# Editing a minibinder against 4,4'-diapophytoene synthase

The target is 4,4'-diapophytoene synthase from Bacillales.

Target sequence: MVWRSGLRQNWEIHTREDLDDYTYYVAGLVGVMLSEIWDICAGVKTDRDLAIGFGRGLQAVNILRNEDEDLEERGVSFKPDGWTRDDLFKYAEENLAKADEYKKDINKKTILLFCRLPLALAYKSLKAMKNGREKISRQEVEETVEEIQKD

Starting binder sequence: MKKKIREKIAKSLIELAKKFGDDEVVEEVEEAKDDSESFKKLLERLPKNSPYGNPVAIAEIVFEIFD

The two are predicted to dock like this:
Amino acid sequence: MVWRSGLRQNWEIHTREDLDDYTYYVAGLVGVMLSEIWDICAGVKTDRDLAIGFGRGLQAVNILRNEDEDLEERGVSFKPDGWTRDDLFKYAEENLAKADEYKKDINKKTILLFCRLPLALAYKSLKAMKNGREKISRQEVEETVEEIQKD
Amino acid sequence: MKKKIREKIAKSLIELAKKFGDDEVVEEVEEAKDDSESFKKLLERLPKNSPYGNPVAIAEIVFEIFD
Repeated sequence: MVWRSGLRQNWEIHTREDLDDYTYYVAGLVGVMLSEIWDICAGVKTDRDLAIGFGRGLQAVNILRNEDEDLEERGVSFKPDGWTRDDLFKYAEENLAKADEYKKDINKKTILLFCRLPLALAYKSLKAMKNGREKISRQEVEETVEEIQKD
Repeated sequence: MKKKIREKIAKSLIELAKKFGDDEVVEEVEEAKDDSESFKKLLERLPKNSPYGNPVAIAEIVFEIFD
């Protein structure tokens, strides 16, 4: 990872719309970019709004995972005003559900694998954080890779 | 196919750069998008800090896959 997400002074997050703007430019835009590439390389048609949700979901998981460090070391919060950590979990889950719908349009195995791995890891990370762990283990990552490749 | 993929990557990077007023990044991407080697060198030297970190990292991966 090159940098932590968000420059401190460039992103003032007060509303859900502010969070959506942030997660779009740092991640949702990547989903759009990849969707266009899938069309070019394989004729795979995907929904733009679901692609944005995919990226936003992955970024929301990163925000949750880094929340304590962002606040303590940088004085930055990506939670809208009045939100709790549970609200961020719900935001992440809402967007990852869009990722689940996104991959249903993909009938090319290699592209599907590229999407399924980060999605599976994001869900495992959310589960780990709900159980009091900050990150998943190397073994859990390796098991996820093996499971995805078998399918 | 490679040129069209570079054009889509460039389009996204330009949208991002314009959002933040990074006119030099816009110009560099426009100049490099028509040549594969130039575009590869561009991706290696682009800013890696937010907001560019994720978009640039993924662009590098995709470019390596389809180059």

Every structure here, and every verdict on binding, is computed rather than measured.

## Step 1: N54V+F66L

Were the binder to take on N54V+F66L, the predicted result would be better binding. In binder helix 4, Asn54 hydrogen-bonds to the target's Gln59 and Val26 backbone, whereas Val54 rests against target Val30, a natural partner for a nonpolar side chain. Binder Phe66 lies against target Ile37, Trp38 and Cys41, contacts that Leu66 gives up. Meanwhile, binder Ile5 gains packing with target Cys41, and binder Glu15 with target Tyr24 and Tyr25. Neither edit can take sole credit, and both enter the working design.

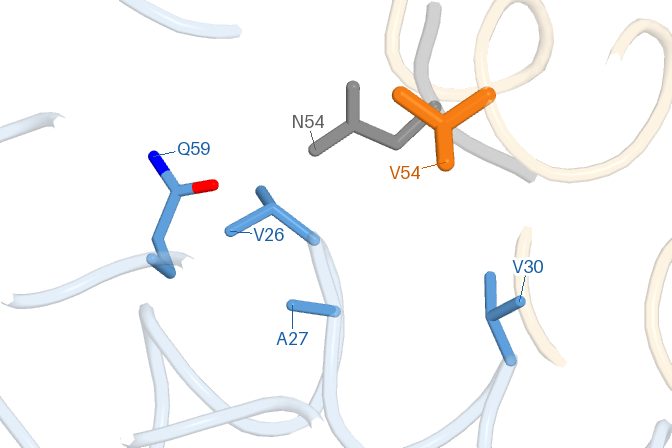
N54V near target Val26, Ala27, Val30 and Gln59, with the old side chain gray, the new one orange and the target's residues blue. In every panel, a dashed line is a polar contact in that particular model; only those that persist from model to model count as bonds in the text.

## Step 2: K8V+A59G

In this step, K8V+A59G leaves the modelled binder about as sticky toward the target as before. In binder helix 1, Lys8 lies along target Glu36 and Ile40; Val8 keeps the former and trades the latter for target Met33. Binder position 59 makes no lasting contact either way, and binder Val62 loses target Ile37. Gains and losses may simply cancel. The working design is unchanged.

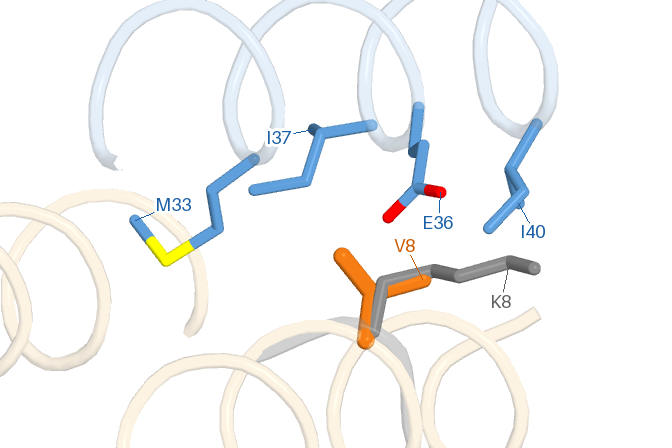
K8V beside target Met33, Glu36, Ile37 and Ile40.

## Step 3: S12I+L46I+I65E

With S12I+L46I+I65E, predicted binding goes down. Binder Ser12, in helix 1, fits against target Leu29 and Met33, but the bulkier Ile12 keeps only the methionine. Binder positions 46 and 65 stay off the target. The binder shifts, and although its Lys8 gains a salt bridge to target Glu36, helix 1 loses packing on target Ile37, Ile40 and Cys41. Position 12 may have room only for something small. The edits are dropped.

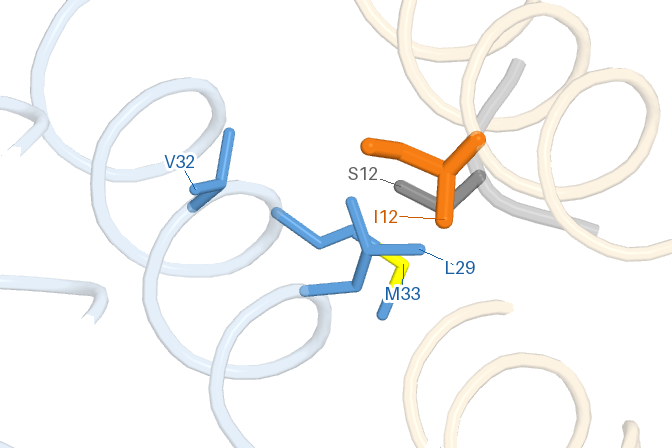
S12I beside target Leu29, Val32 and Met33.

## Step 4: K19V+L46E

Binding is evaluated for K19V+L46E, which is predicted to hurt it badly. Binder Lys19, in helix 1, lies against target Trp11 and Tyr25 and pairs its charge with target Asp21. The short Val19 reaches only the tyrosine, so lost reach is a plausible cause. Binder loop position 46 has no stable contact before or after. The binder repositions, picking up target Trp3 but breaking the salt bridge from its Lys11 to target Glu36. Neither edit is kept.

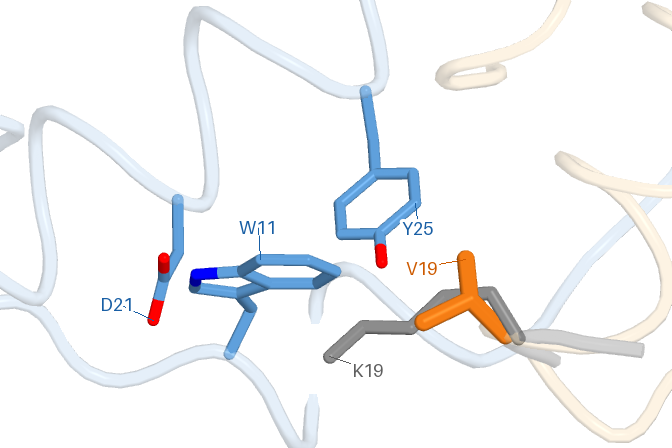
K19V beside target Trp11, Asp21 and Tyr25.

## Step 5: I5F+F20Y+E24V

As far as predicted binding goes, I5F+F20Y+E24V is severely detrimental. In helix 1 of the working design, Ile5 nestles among target Ile37, Ile40 and Cys41, and binder Phe20 meets target Leu7 and Trp11. Binder Glu24, in helix 2, is outside the interface. The variant cannot be placed reliably, so its contacts are unknown. A ring at position 5 might crowd a patch that suits isoleucine, but that is conjecture. The working design stands.

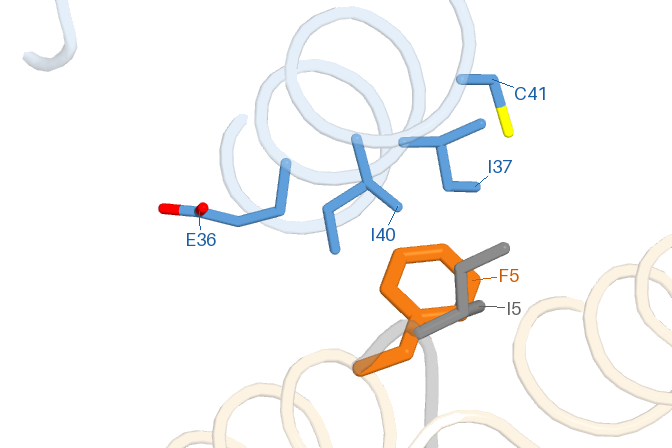
I5F with target Glu36, Ile37, Ile40 and Cys41.

## Step 6: K11R+D22K

Were the binder to adopt K11R+D22K, the expected result would be weaker binding. In binder helix 1, Arg11 preserves the salt bridge that Lys11 makes with target Glu36. In the following loop, binder Asp22 grazes target Leu7, while Lys22 has no regular partner. The binder sits differently, but these small contact changes do not explain the loss. Both edits are discarded.

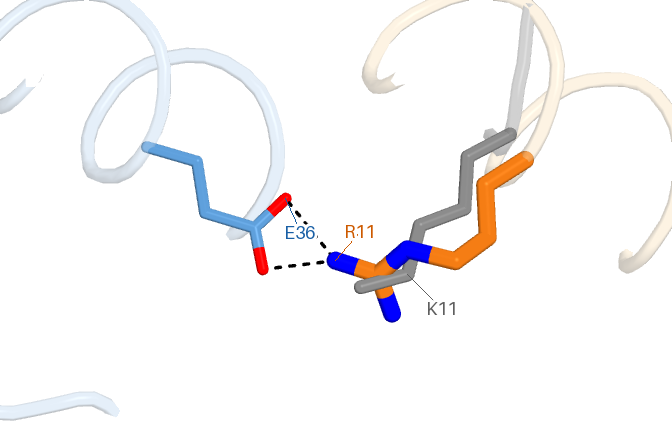
K11R beside target Glu36.

## Step 7: L16N+V25I+P51I

Here L16N+V25I+P51I renders the modelled binder far less sticky toward the target. Binder Leu16, in helix 1, covers target Tyr25 and Leu29; the polar Asn16 retains only the tyrosine. Binder loop residue Pro51 just brushes target Leu7, whereas Ile51 settles on target Gly6 and Tyr25. Binder position 25 remains out of contact. The binder moves, and its Ile5, Ile9 and Lys11 lose target Cys41, Ile37 and Glu36, respectively. The new packing seems not to repay a loosened helix 1, and nothing is carried forward.

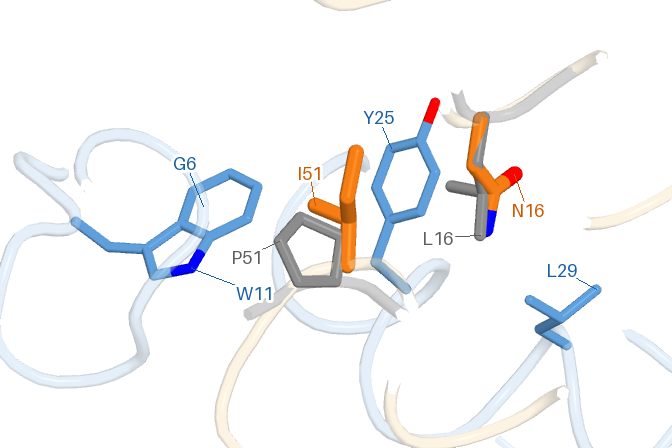
P51I and L16N near target Gly6, Trp11, Tyr25 and Leu29, with the old binder laid onto the new pose.

## Step 8: L46V+L66R

With L46V+L66R, computed binding falls sharply. Neither binder leucine has a lasting target contact. Afterward, binder Val46 and other binder residues gather at target Trp3, and binder Arg66 skims target Cys41. Binder Ile9 loses target Ile37, and binder Phe20 loses target Leu7. Arginine's charge may be unwelcome beside a nonpolar patch, or Leu46 may support the binder's own fold. Fresh contacts alone do not make a better design, and these edits are left behind.

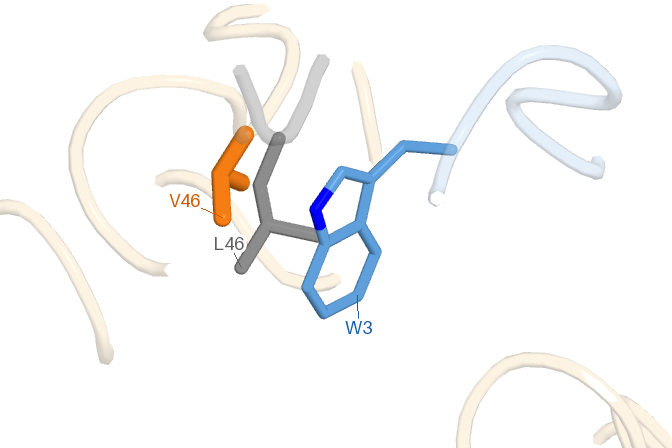
L46V beside target Trp3.

## Step 9: F20Y+V62P

Binding is assessed for F20Y+V62P, which is predicted to harm it greatly. Binder Tyr20 keeps target Leu7 but loses target Trp11. In helix 4, binder Pro62 lacks valine's contact with target Ile37. Proline has no backbone NH to donate and may distort the helix, which would fit binder Phe63 now meeting target Leu34, Ile37 and Trp38. Binder Ile9, Lys11 and Glu15 also lose interactions. The working design stays as it is.

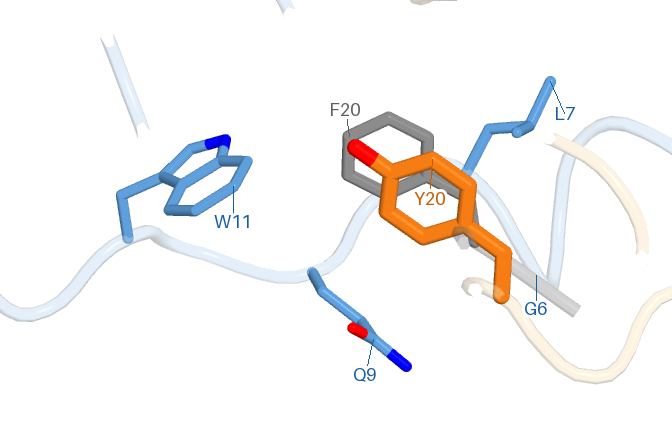
F20Y beside target Gly6, Leu7, Gln9 and Trp11.

## Step 10: E24Q+V25L+P55F

For predicted binding, E24Q+V25L+P55F is detrimental. Binder Pro55, in helix 4, sits on target Val30 and Met33; Phe55 keeps both and adds target Leu29. In helix 2, binder Gln24 lightly touches target Arg4, and binder Leu25 stays clear. Binder Ile9, however, loses target Ile37, so the large ring may disturb the fit of helix 1. The edits are not retained.

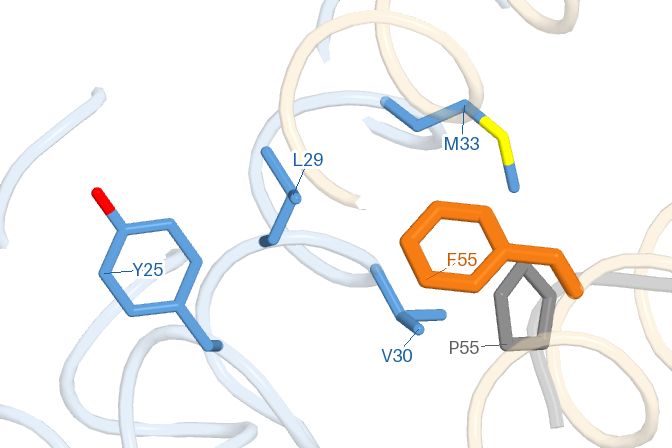
P55F beside target Tyr25, Leu29, Val30 and Met33.

## Step 11: K11N+K19W+I65Y

Were the binder to take on K11N+K19W+I65Y, the predicted result would be essentially unchanged binding. Binder Asn11 loses the salt bridge to target Glu36. Binder Trp19 gives up target Asp21 and Trp11, but lies against target Tyr22 and Tyr25 and forms a backbone hydrogen bond with target Arg8. Binder position 65 stays off the target. Aromatic packing may compensate for the lost charge pairs, which suggests that neither salt bridge is indispensable. The working design is not replaced.

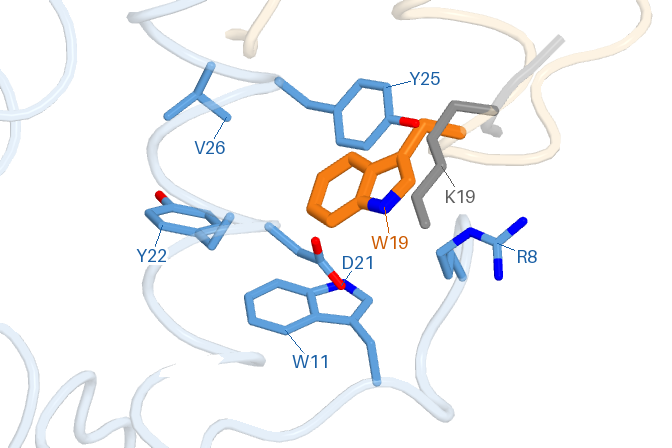
K19W among target Arg8, Trp11, Asp21, Tyr22, Tyr25 and Val26.

## Step 12: K8Y+K19I+E24G

In this step, K8Y+K19I+E24G is predicted to make the binder much less sticky. Beforehand, binder Lys8 touches target Glu36 and Ile40, and binder Lys19 engages target Trp11, Asp21 and Tyr25. No trustworthy arrangement emerges for the variant, so there are no new contacts to compare. Ile19 branches near the backbone like the valine in step 4 and may likewise lack reach, while a flexible Gly24 could weaken binder helix 2. All are dropped.

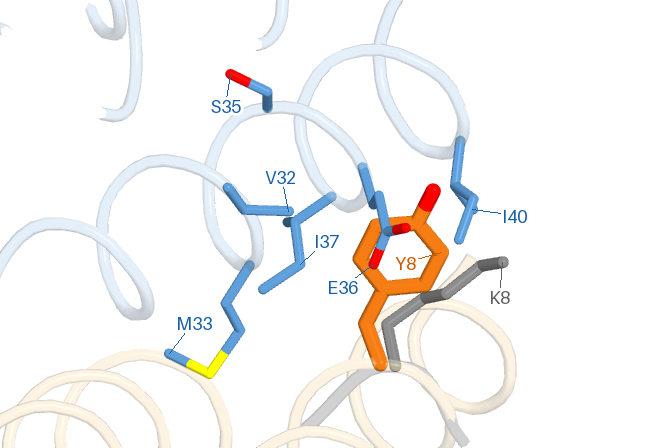
K8Y near target Val32, Met33, Ser35, Glu36, Ile37 and Ile40, with the variant laid onto the earlier design's pose.

## Step 13: P47V+V62Q

With P47V+V62Q, expected binding drops steeply. In the working design, binder loop residue Pro47 leans on target Trp3, and binder Val62 on target Ile37. The variant's placement is again too uncertain to interpret. Glutamine's polar amide may suit that isoleucine poorly, and removing proline may loosen the loop. Neither edit goes forward.

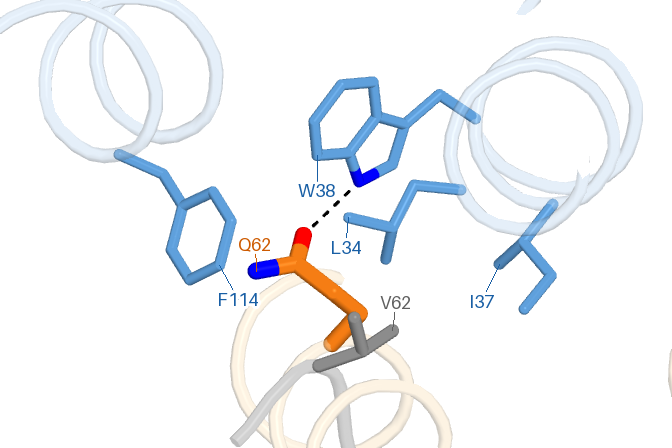
V62Q with target Leu34, Ile37, Trp38 and Phe114.

## Step 14: F20Y+V54P+P55S

Binding is evaluated for F20Y+V54P+P55S, which hurts it in the prediction. This time binder Tyr20 keeps both target Leu7 and Trp11, though binder Lys19 loses the tryptophan. Binder Pro54 only grazes target Val26 and Val30, and binder Ser55 holds target Met33 but not Val30. Poorer cover of that nonpolar valine is a likely contributor. The working design remains.

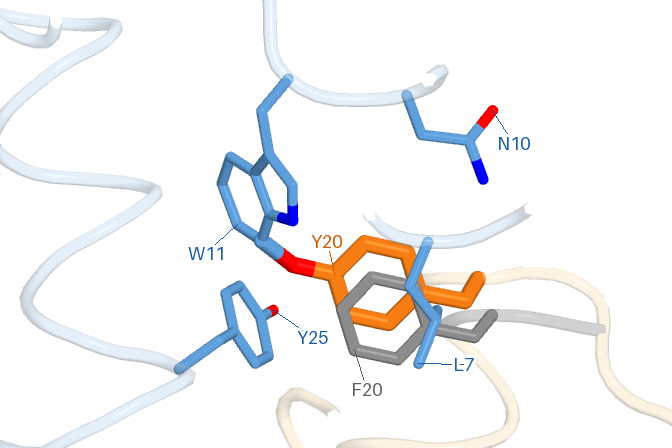
F20Y beside target Leu7, Asn10, Trp11 and Tyr25.

## Step 15: K8V+A57K+I65L

As far as computed binding goes, K8V+A57K+I65L is beneficial. Binder Val8 again exchanges target Ile40 for Met33, a good nonpolar match, while keeping target Glu36. Binder positions 57 and 65, in helix 4, make no persistent target contact before or after. Since K8V also appears in the neutral step 2, the contacts do not settle where the gain comes from; the other edits might act through the binder's fold. All three join the working design.

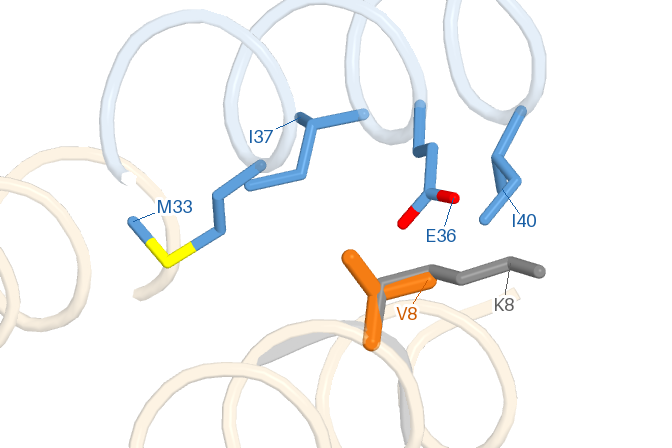
K8V with target Met33, Glu36, Ile37 and Ile40.

## Step 16: L16K+V54N+A59G

Were the binder to adopt L16K+V54N+A59G, the predicted result would be a large loss of binding. Binder Lys16 replaces leucine's packing on target Tyr25 with a hydrogen bond to that residue's backbone. Binder Asn54 only brushes target Val26 and Val30, without recovering its original hydrogen bonds, and binder Pro55 loses target Met33. Binder Gly59 remains out of contact but may soften helix 4. Polar groups seem poor substitutes for packing here, and the edits are discarded.

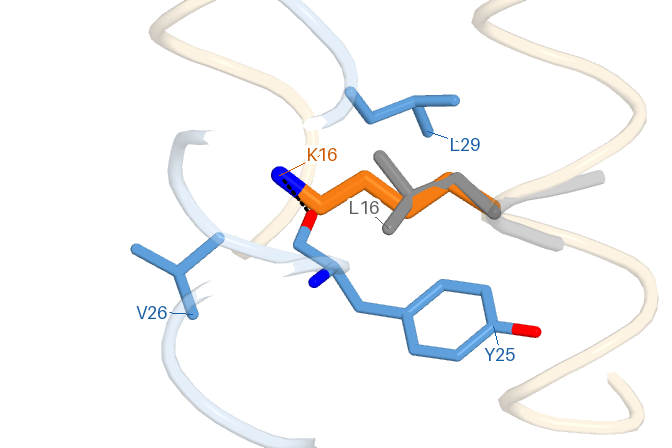
L16K beside target Tyr25, Val26 and Leu29.

## Step 17: S38K+V62A

Here S38K+V62A renders the modelled binder less sticky toward the target. Binder position 38, in helix 3, is off the interface in both forms. Binder Ala62 loses valine's contact with target Ile37. Alanine favors helices, so insufficient reach is a likelier explanation than a damaged helix 4. Neither edit is kept.

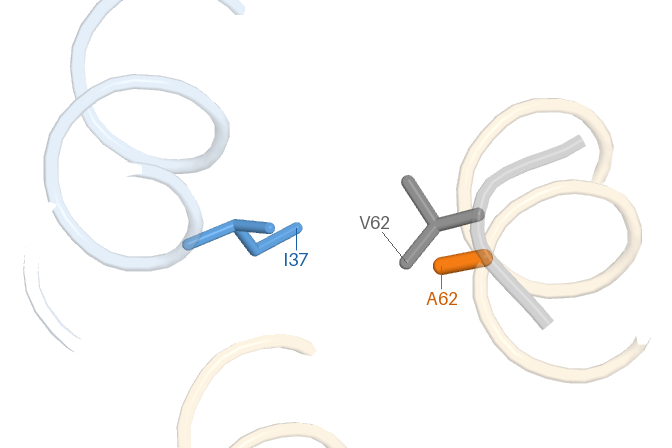
V62A beside target Ile37.

## Step 18: K4H+L16F+F20L

With K4H+L16F+F20L, predicted binding goes far down. In helix 1, binder His4 keeps target Ile40 and binder Phe16 keeps target Tyr25, while binder Leu20 meets target Leu7 instead of Trp11. In helix 4, binder Val54 and Pro55 both lose their packing, although binder Ile58 picks up target Val30. Reshaping one helix may thus unseat its neighbor. The working design is unchanged.

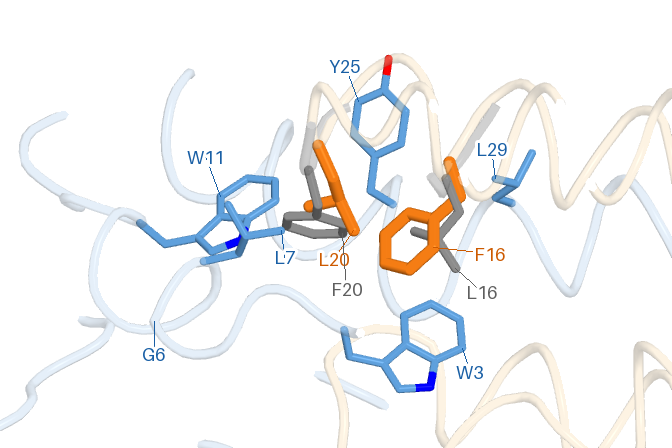
F20L and L16F near target Trp3, Gly6, Leu7, Trp11, Tyr25 and Leu29.

## The final design

The best design overall comes from step 15 and carries K8V+N54V+A57K+I65L+F66L. It is predicted to bind far better than the starting binder, with a confidently modelled interface.

Final binder sequence: MKKKIREVIAKSLIELAKKFGDDEVVEEVEEAKDDSESFKKLLERLPKNSPYGVPVKIAEIVFELLD

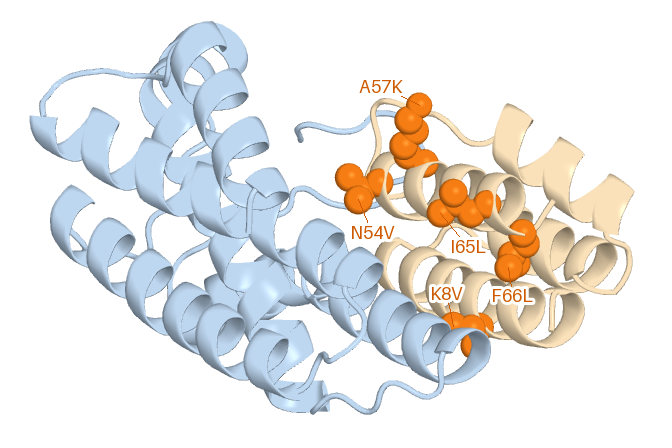
The whole final complex, with the target pale blue, the binder pale orange and the side chains that differ from the start as orange spheres.

## What this target wants

The predictions favor compact, mostly nonpolar side chains along the target's helical stretch from Val30 to Cys41. Binder helix 1 supplies Ile5, Val8, Ile9 and a small Ser12, and helix 4 supplies Val54, Pro55, Ile58 and Val62. Cover of target Val30 and Ile37 often slips in the weaker variants.

Around target Trp11 and Tyr25, the predictions favor binder Leu16, Phe20 and a far-reaching side chain at position 19, either lysine or tryptophan. Binder Glu15 hydrogen-bonds to target Tyr24, while the salt bridges from binder Lys11 and Lys19 to target Glu36 and Asp21 appear replaceable.

Because the edits come in groups, lessons about single positions are inferences. With that caution, the predictions argue against extra bulk at binder positions 5 and 12, polar or aromatic residues at 16, valine or isoleucine at 19, and tyrosine or leucine at 20. They also disfavor replacing binder Val54 or Pro55, and making position 62 smaller, polar or helix-breaking.